Interviewer: The target is a winged helix-turn-helix transcriptional regulator from an unclassified Streptomyces, possibly just one domain: MASRRGQETNVCGVTAAISVIDGKWKTSLLWLLESGPQRPGELRRRLPGISEKVLTQALREMTEDDLVHREAHDVLPPKTVYSLTDAGRELSALLGPLSDWGHRRLDRLAEARTAS

The starting binder is: SPEIIPIEMSVDEKFLKRLGRSPARDRVRRLLRRARDIIRANPDRPFVIEIRIRSLVDLSEELEGFKRLVRSVAREEGIDEERYPVRFEVIFEQ

Structure prediction before any mutation:
Amino acid sequence: MASRRGQETNVCGVTAAISVIDGKWKTSLLWLLESGPQRPGELRRRLPGISEKVLTQALREMTEDDLVHREAHDVLPPKTVYSLTDAGRELSALLGPLSDWGHRRLDRLAEARTAS
Amino acid sequence: SPEIIPIEMSVDEKFLKRLGRSPARDRVRRLLRRARDIIRANPDRPFVIEIRIRSLVDLSEELEGFKRLVRSVAREEGIDEERYPVRFEVIFEQ
């Protein structure tokens, strides 16, 4: 069976993987969480362009897709911490080589802009 | 005033966590060779190499390691930093 989001399609595995990391912020969130569990405020400080609403929505979607785990700690005051699931950690590791490929492309595009 | 050679590069935390790996060094080498070629074609002109870093992530904790990598590669490629200073500008993307 594919992941929860991909189990209802006949599309290839790459399409299924892309569907859970779409948008501007999810790959950055995966990478930030590789360092360990973090609170939403910590994640927001590392992503200065993200609003609280957008961060909350991205984390909810990633939880629904089994990439992160949301945990409320039983302390006073209560706090919420997000961490990578095993699936999220595995996917994040696979993105390294893809990022290298993407950076080569971005570098070529930047060079074309400055070569005028 | 010296002419600026701009080198734009987008980075992310994954790249910055892997600065000791060959893809990162190879990437920096490719980018600096473009500056080196300009310098070699214009040996009597003063230049400053400006690395313009674009990131969605606040990379303050990783930046010094990146600067060390860039300067190490510049020396390897024969760029004399006393004649051709390297400076860095960080631009956070929205």

Designer: All structures and outcomes here come from comparing computed predictions, and none is measured.

Interviewer: What does E13R+R18D do to the binder?

Designer: It is predicted to be strongly deleterious. E13, in helix 1, originally rests against target W31 and L32 and hydrogen-bonds to the latter's backbone, while loop residue R18 has no steady partner. With both charges reversed, the binder cannot be placed reliably.

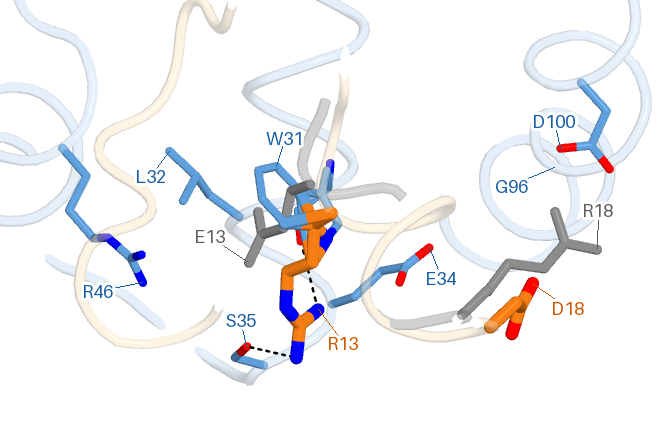
E13R+R18D near target W31, L32 and E34, with old side chains gray, new ones orange and target residues blue. The close-ups each come from a single predicted structure, whose polar contacts are dashed; the discussion ignores those that don't recur across predictions.

Interviewer: And D12T+V57N, both in loops?

Designer: Also strongly deleterious in the prediction. D12 lies against target W31 and hydrogen-bonds to target S99, while V57 grazes target S28, L32, R46 and L47. No dependable binding arrangement remains, and either change could be responsible.

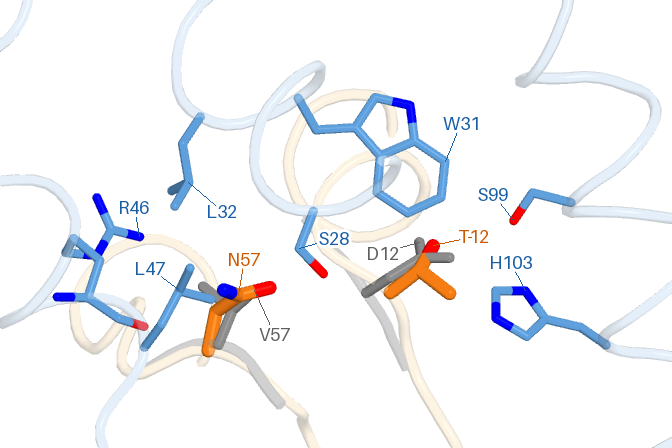
D12T+V57N overlaid on the earlier pose, near target W31, L32 and S99.

Interviewer: What about K14I in helix 1?

Designer: It is predicted to be roughly neutral. The lysine touches target W31 and G96, forms a salt bridge with target E34 and hydrogen-bonds to target S92's backbone. Isoleucine trades these for hydrophobic contact with target L95, suggesting the lysine is replaceable.

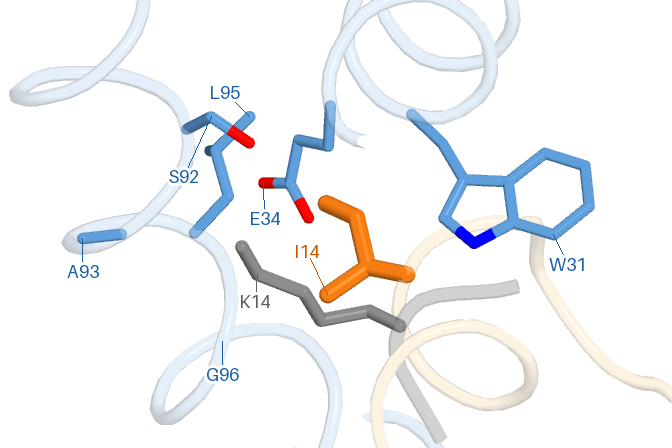
K14I beside target W31, E34 and L95.

Interviewer: How does D12R fare?

Designer: The prediction is deleterious. Arginine gives up the contacts with target W31 and S99 for a backbone hydrogen bond to target H103. Salt bridges from binder E8 to target R113 and binder R34 to target E111 also disappear. A short hydrogen-bond acceptor may suit this loop better.

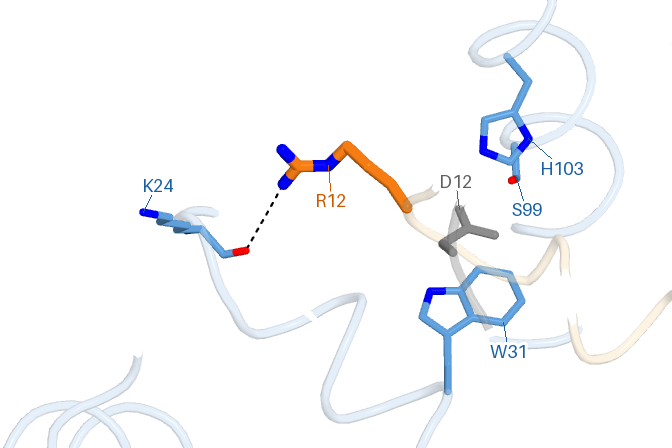
D12R with target W31, S99 and H103.

Interviewer: What happens with L31H+R34N+V57Q?

Designer: Together they are predicted to be strongly deleterious. In helix 2, L31 originally leans on target D107 and R34 pairs with target E111. Replacing both, along with the loop valine, leaves no trustworthy placement, and the effects cannot be separated.

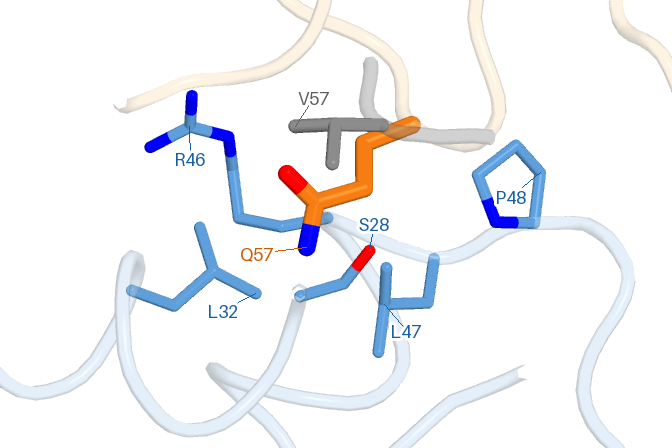
V57Q overlaid on the earlier pose, near target L32, R46 and L47.

Interviewer: And K14M+E61D?

Designer: That pair is predicted to be about neutral. Methionine's flexible, nonpolar chain settles against target W31, L95 and S99, perhaps offsetting the lost salt bridge. In helix 3, E61 only brushes target R46, and the shorter aspartate has no steady contact.

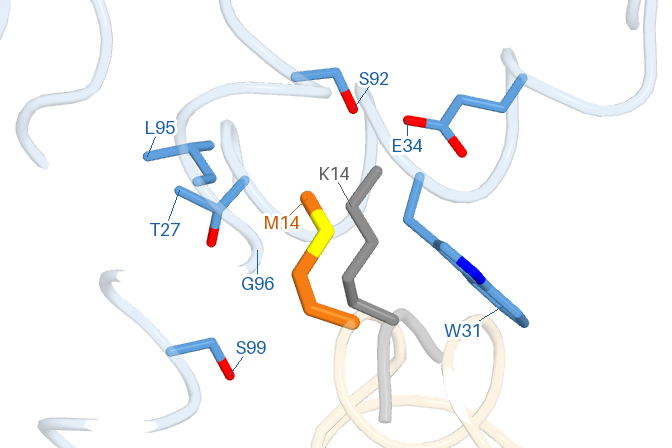
K14M among target W31, L95 and S99.

Interviewer: What of K14G+R27A+L56P?

Designer: A strongly deleterious effect is predicted. The changes remove K14's side chain, the helix 2 arginine that meets target H103 and D107, and the loop leucine lying against target K24 and W25. The resulting complex is too uncertain to show which loss matters.

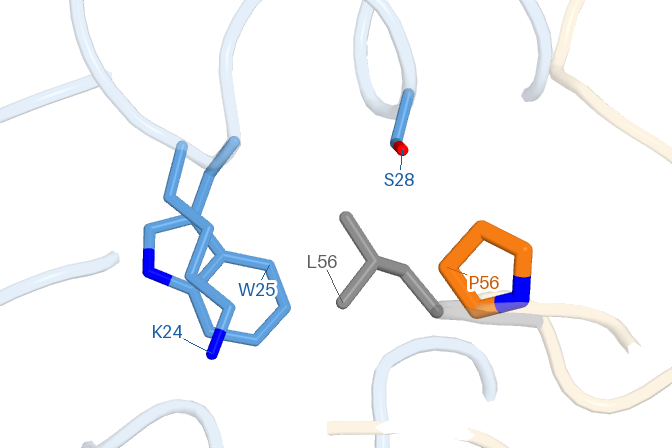
L56P beside target K24, W25 and S28.

Interviewer: How about R27S+R34Q?

Designer: It is predicted to be deleterious. Serine hydrogen-bonds to target D107 in place of a salt bridge, and glutamine loses target E111. Helix 2 thus sheds positive charges facing acidic residues, a plausible cost, though contacts also shift elsewhere.

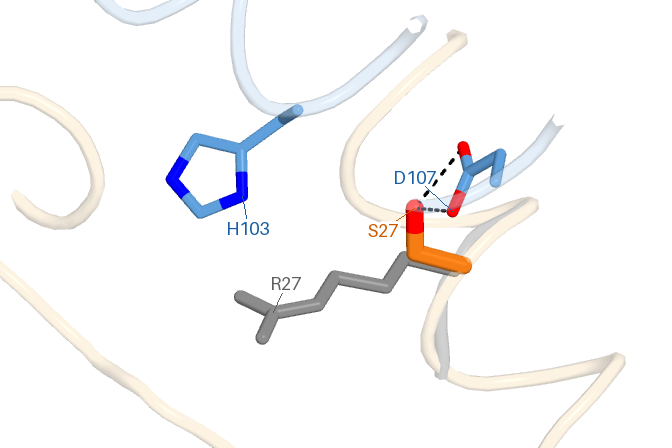
R27S near target H103 and D107, with the old binder overlaid on the new pose.

Interviewer: And R27A alone?

Designer: It is predicted to be strongly deleterious, leaving no reliable placement. Alanine can neither cover target H103 as arginine does nor offer target D107 even serine's hydroxyl. This change could by itself account for the result of K14G+R27A+L56P.

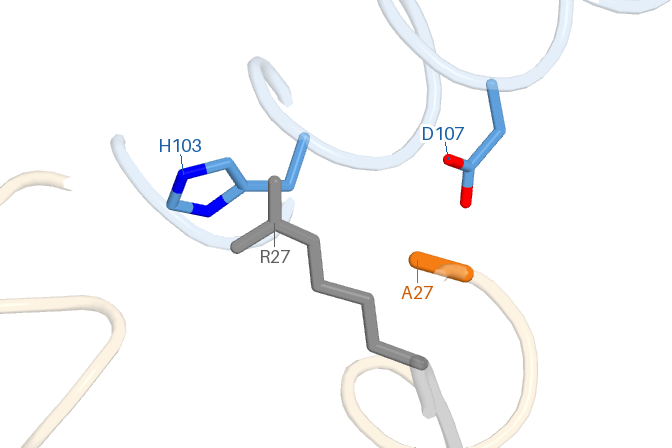
R27A with target H103 and D107.

Interviewer: What does R27F+R30M do?

Designer: The predicted effect is deleterious, and the binder sits differently. F27 moves to target S28, W31 and L32, while position 30 leaves target R104 for target W25 and L47. The greasier helix may be drawn toward this hydrophobic patch.

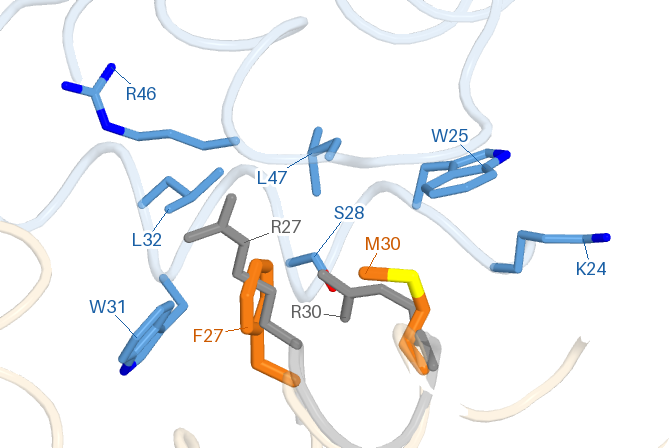
R27F+R30M near target W25, W31, L32 and L47, with the old binder overlaid on the new pose.

Interviewer: And E13D+V57M?

Designer: This variant is predicted to be deleterious. The shorter aspartate keeps target W31 but loses target L32, which methionine now touches. Binder R34 also loses target E111, and binder D58 replaces F92 against target P48. Neither change can be singled out.

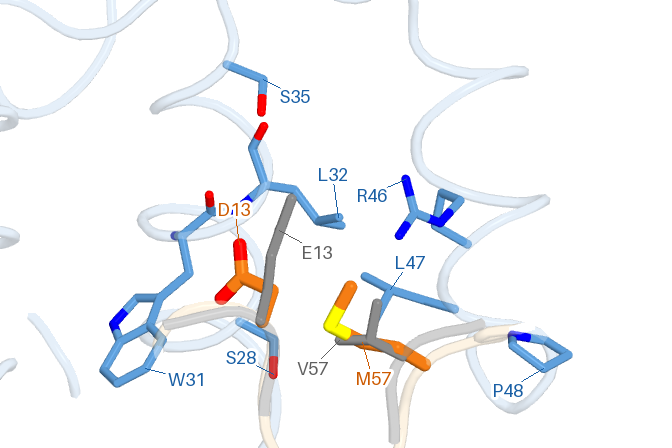
E13D+V57M around target W31, L32 and P48.

Interviewer: What about V11K?

Designer: It comes out deleterious in the prediction. The loop valine just reaches target H103, whereas lysine finds no steady partner. So small a contact explains little, although neighboring binder D12 also loses target W31, hinting at a shifted loop.

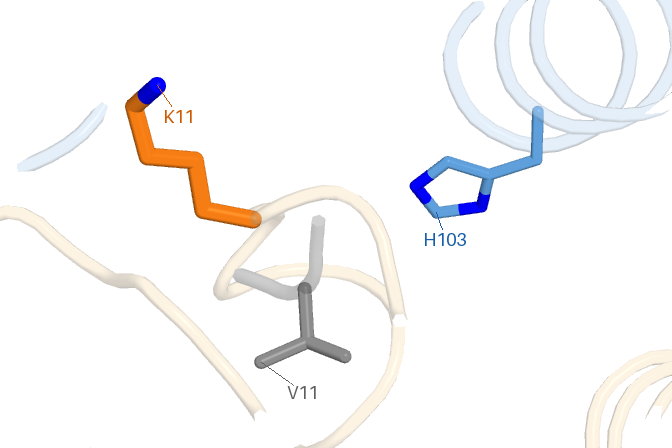
V11K beside target H103.

Interviewer: How does R34V fare?

Designer: It is predicted to be strongly deleterious, with no dependable complex. Valine cannot pair with target E111, but the neutral K14I variant loses that bridge too. Valine's branched shape, generally unfavorable in helices, may add to the cost.

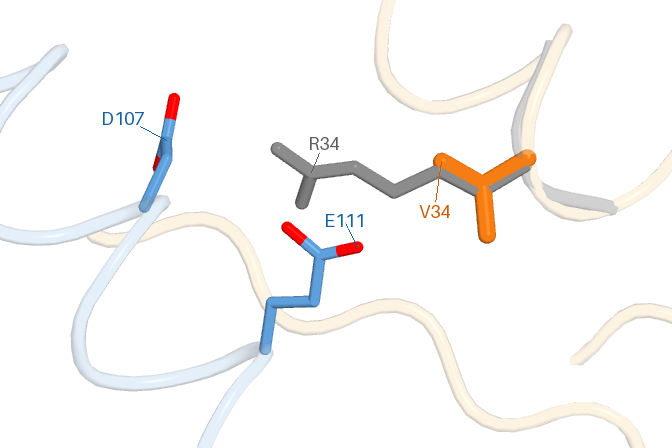
R34V overlaid on the earlier pose, near target D107 and E111.

Interviewer: And V57E?

Designer: The prediction is strongly deleterious, and the binder's position becomes uncertain. Valine's contacts are light, but it sits near hydrophobic target L32 and L47. Burying a charge there may be costly, even with target R46 nearby.

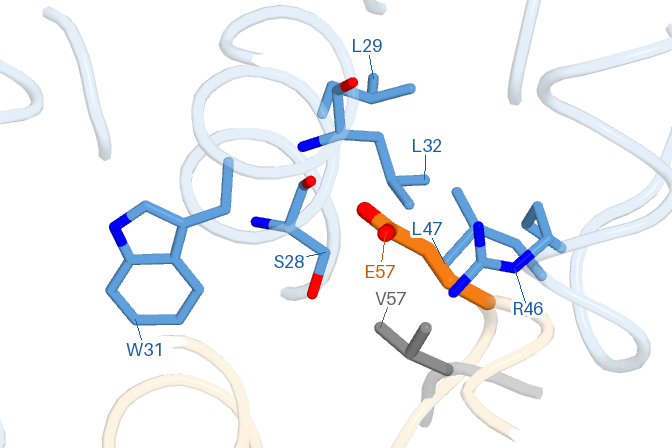
V57E overlaid on the earlier pose, near target L32, R46 and L47.

Interviewer: What about F15L in helix 1?

Designer: It is predicted to be essentially neutral, so the starting binder remains the best design so far. Phenylalanine rests on target H103, which leucine only skims. Binder D12 gains a hydrogen bond to that histidine, possibly compensating.

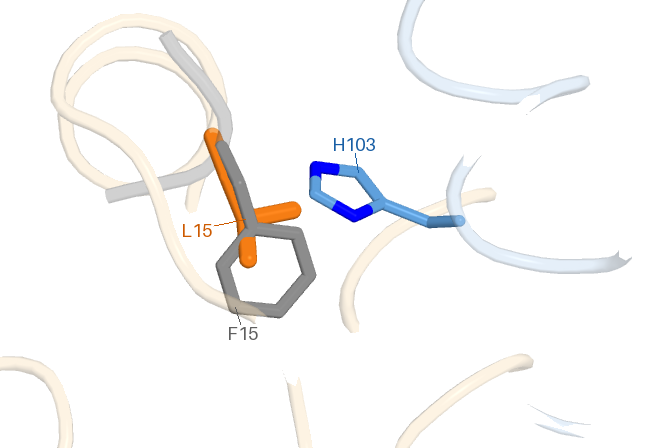
F15L next to target H103.

Interviewer: And K14G alone?

Designer: It is predicted to be beneficial and gives the new best design so far. Glycine loses the lysine's contacts, retaining only a faint touch on target W31. However, binder R18 takes over the salt bridge to target E34, and binder D12 hydrogen-bonds to target H103. Removing the side chain may let its neighbors settle better than isoleucine or methionine allows.

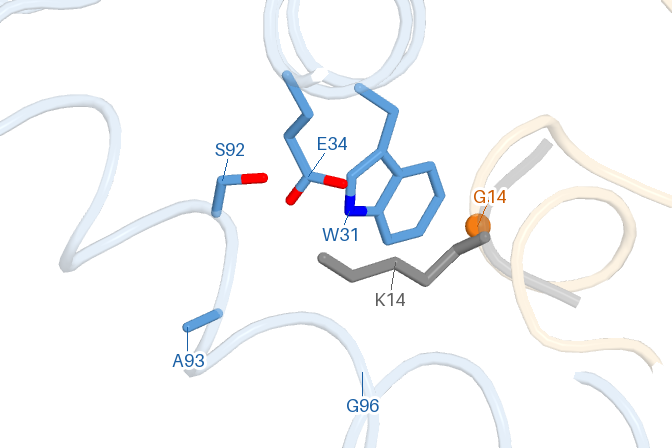
K14G near target W31, E34 and G96.

Interviewer: With K14G kept, what does E13A+V90P do?

Designer: The pair is predicted to be beneficial, and both changes carry forward. In the best design so far, E13 touches target S28, W31 and L32 and hydrogen-bonds to the serine. Alanine keeps only the tryptophan. Position 90, in strand 3, has no steady target contact before or after, so the contacts do not explain the gain.

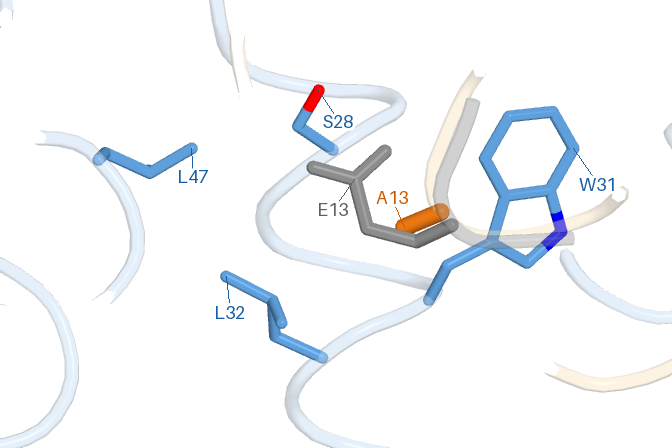
E13A with target S28, W31 and L32.

Interviewer: What about adding S10Q+K17Y+L31Y?

Designer: That is predicted to be strongly deleterious. In strand 1, position 10 trades a backbone hydrogen bond to target H103 for contact with target L106. Y17, in helix 1, keeps target W31 and L32 but loses target E34 and S35, while Y31 adds a hydrogen bond to target D107. Contacts with target K24, R104 and R113 vanish elsewhere, so the added bulk may disturb the wider fit.

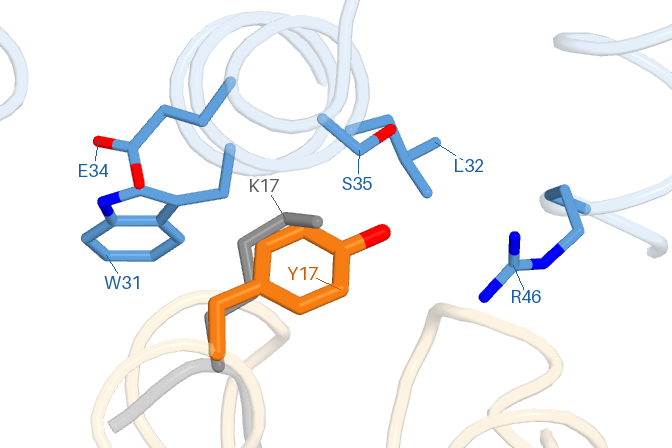
K17Y near target W31, L32, E34 and S35.

Interviewer: And E8D+K17F+F92Q instead?

Designer: A beneficial effect is predicted, and all three are kept. In strand 1, D8 loses the salt bridge to target R113 and only grazes target D107, A110 and T114. F17 drops lysine's polar contacts but sets a nonpolar ring against target W31 and L32. In strand 3, Q92 reaches target P48, which F92 no longer touches, and binder D12 gains contacts with target H103. The ring plausibly suits its patch, but tyrosine makes similar contacts in a deleterious variant, so no single change earns the credit.

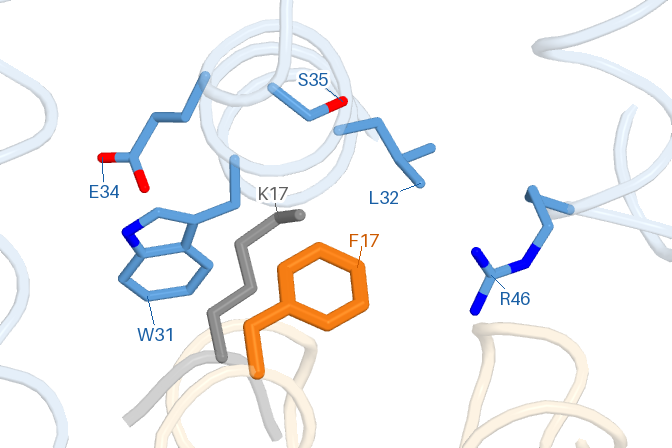
K17F near target W31, L32, E34 and S35.

Interviewer: Which design is best overall?

Designer: The one carrying E8D+E13A+K14G+K17F+V90P+F92Q, a combination predicted to be strongly beneficial relative to the start, with a confidently modelled interface: SPEIIPIDMSVDAGFLFRLGRSPARDRVRRLLRRARDIIRANPDRPFVIEIRIRSLVDLSEELEGFKRLVRSVAREEGIDEERYPVRFEPIQEQ

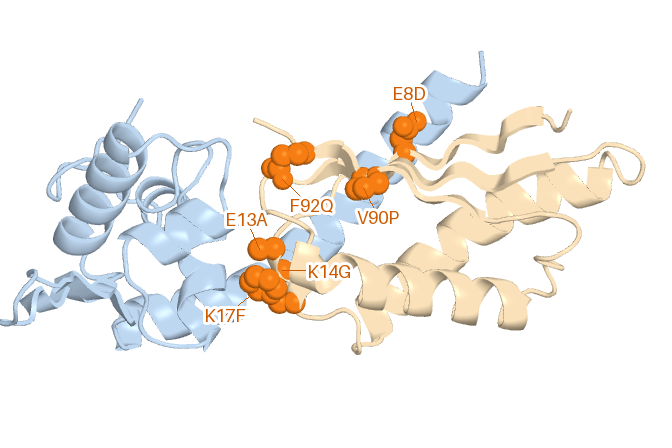
The final complex, with the target pale blue, the binder pale orange and side chains that differ from the start as orange spheres.

Interviewer: What does this target want from a binder?

Designer: The predictions favor arginines at binder positions 27 and 34, facing target D107 and E111, with R30 and L31 packing alongside. They favor aspartate at 12, by target W31, S99 and H103. Near target W31 and L32, the best design has small residues at 13 and 14 and phenylalanine at 17, though only glycine's benefit is isolated. Position 15 accepts phenylalanine or leucine, and binder R18 pairs with target E34.

Across the interface, binder L56 covers target K24 and W25, while acidic D58, E61 and E62 gather around target R46, although none of those binder positions is tested alone. The predictions argue against alanine at 27, valine at 34, positive charge at 11 or 12, negative charge at 57, and making both 27 and 30 hydrophobic.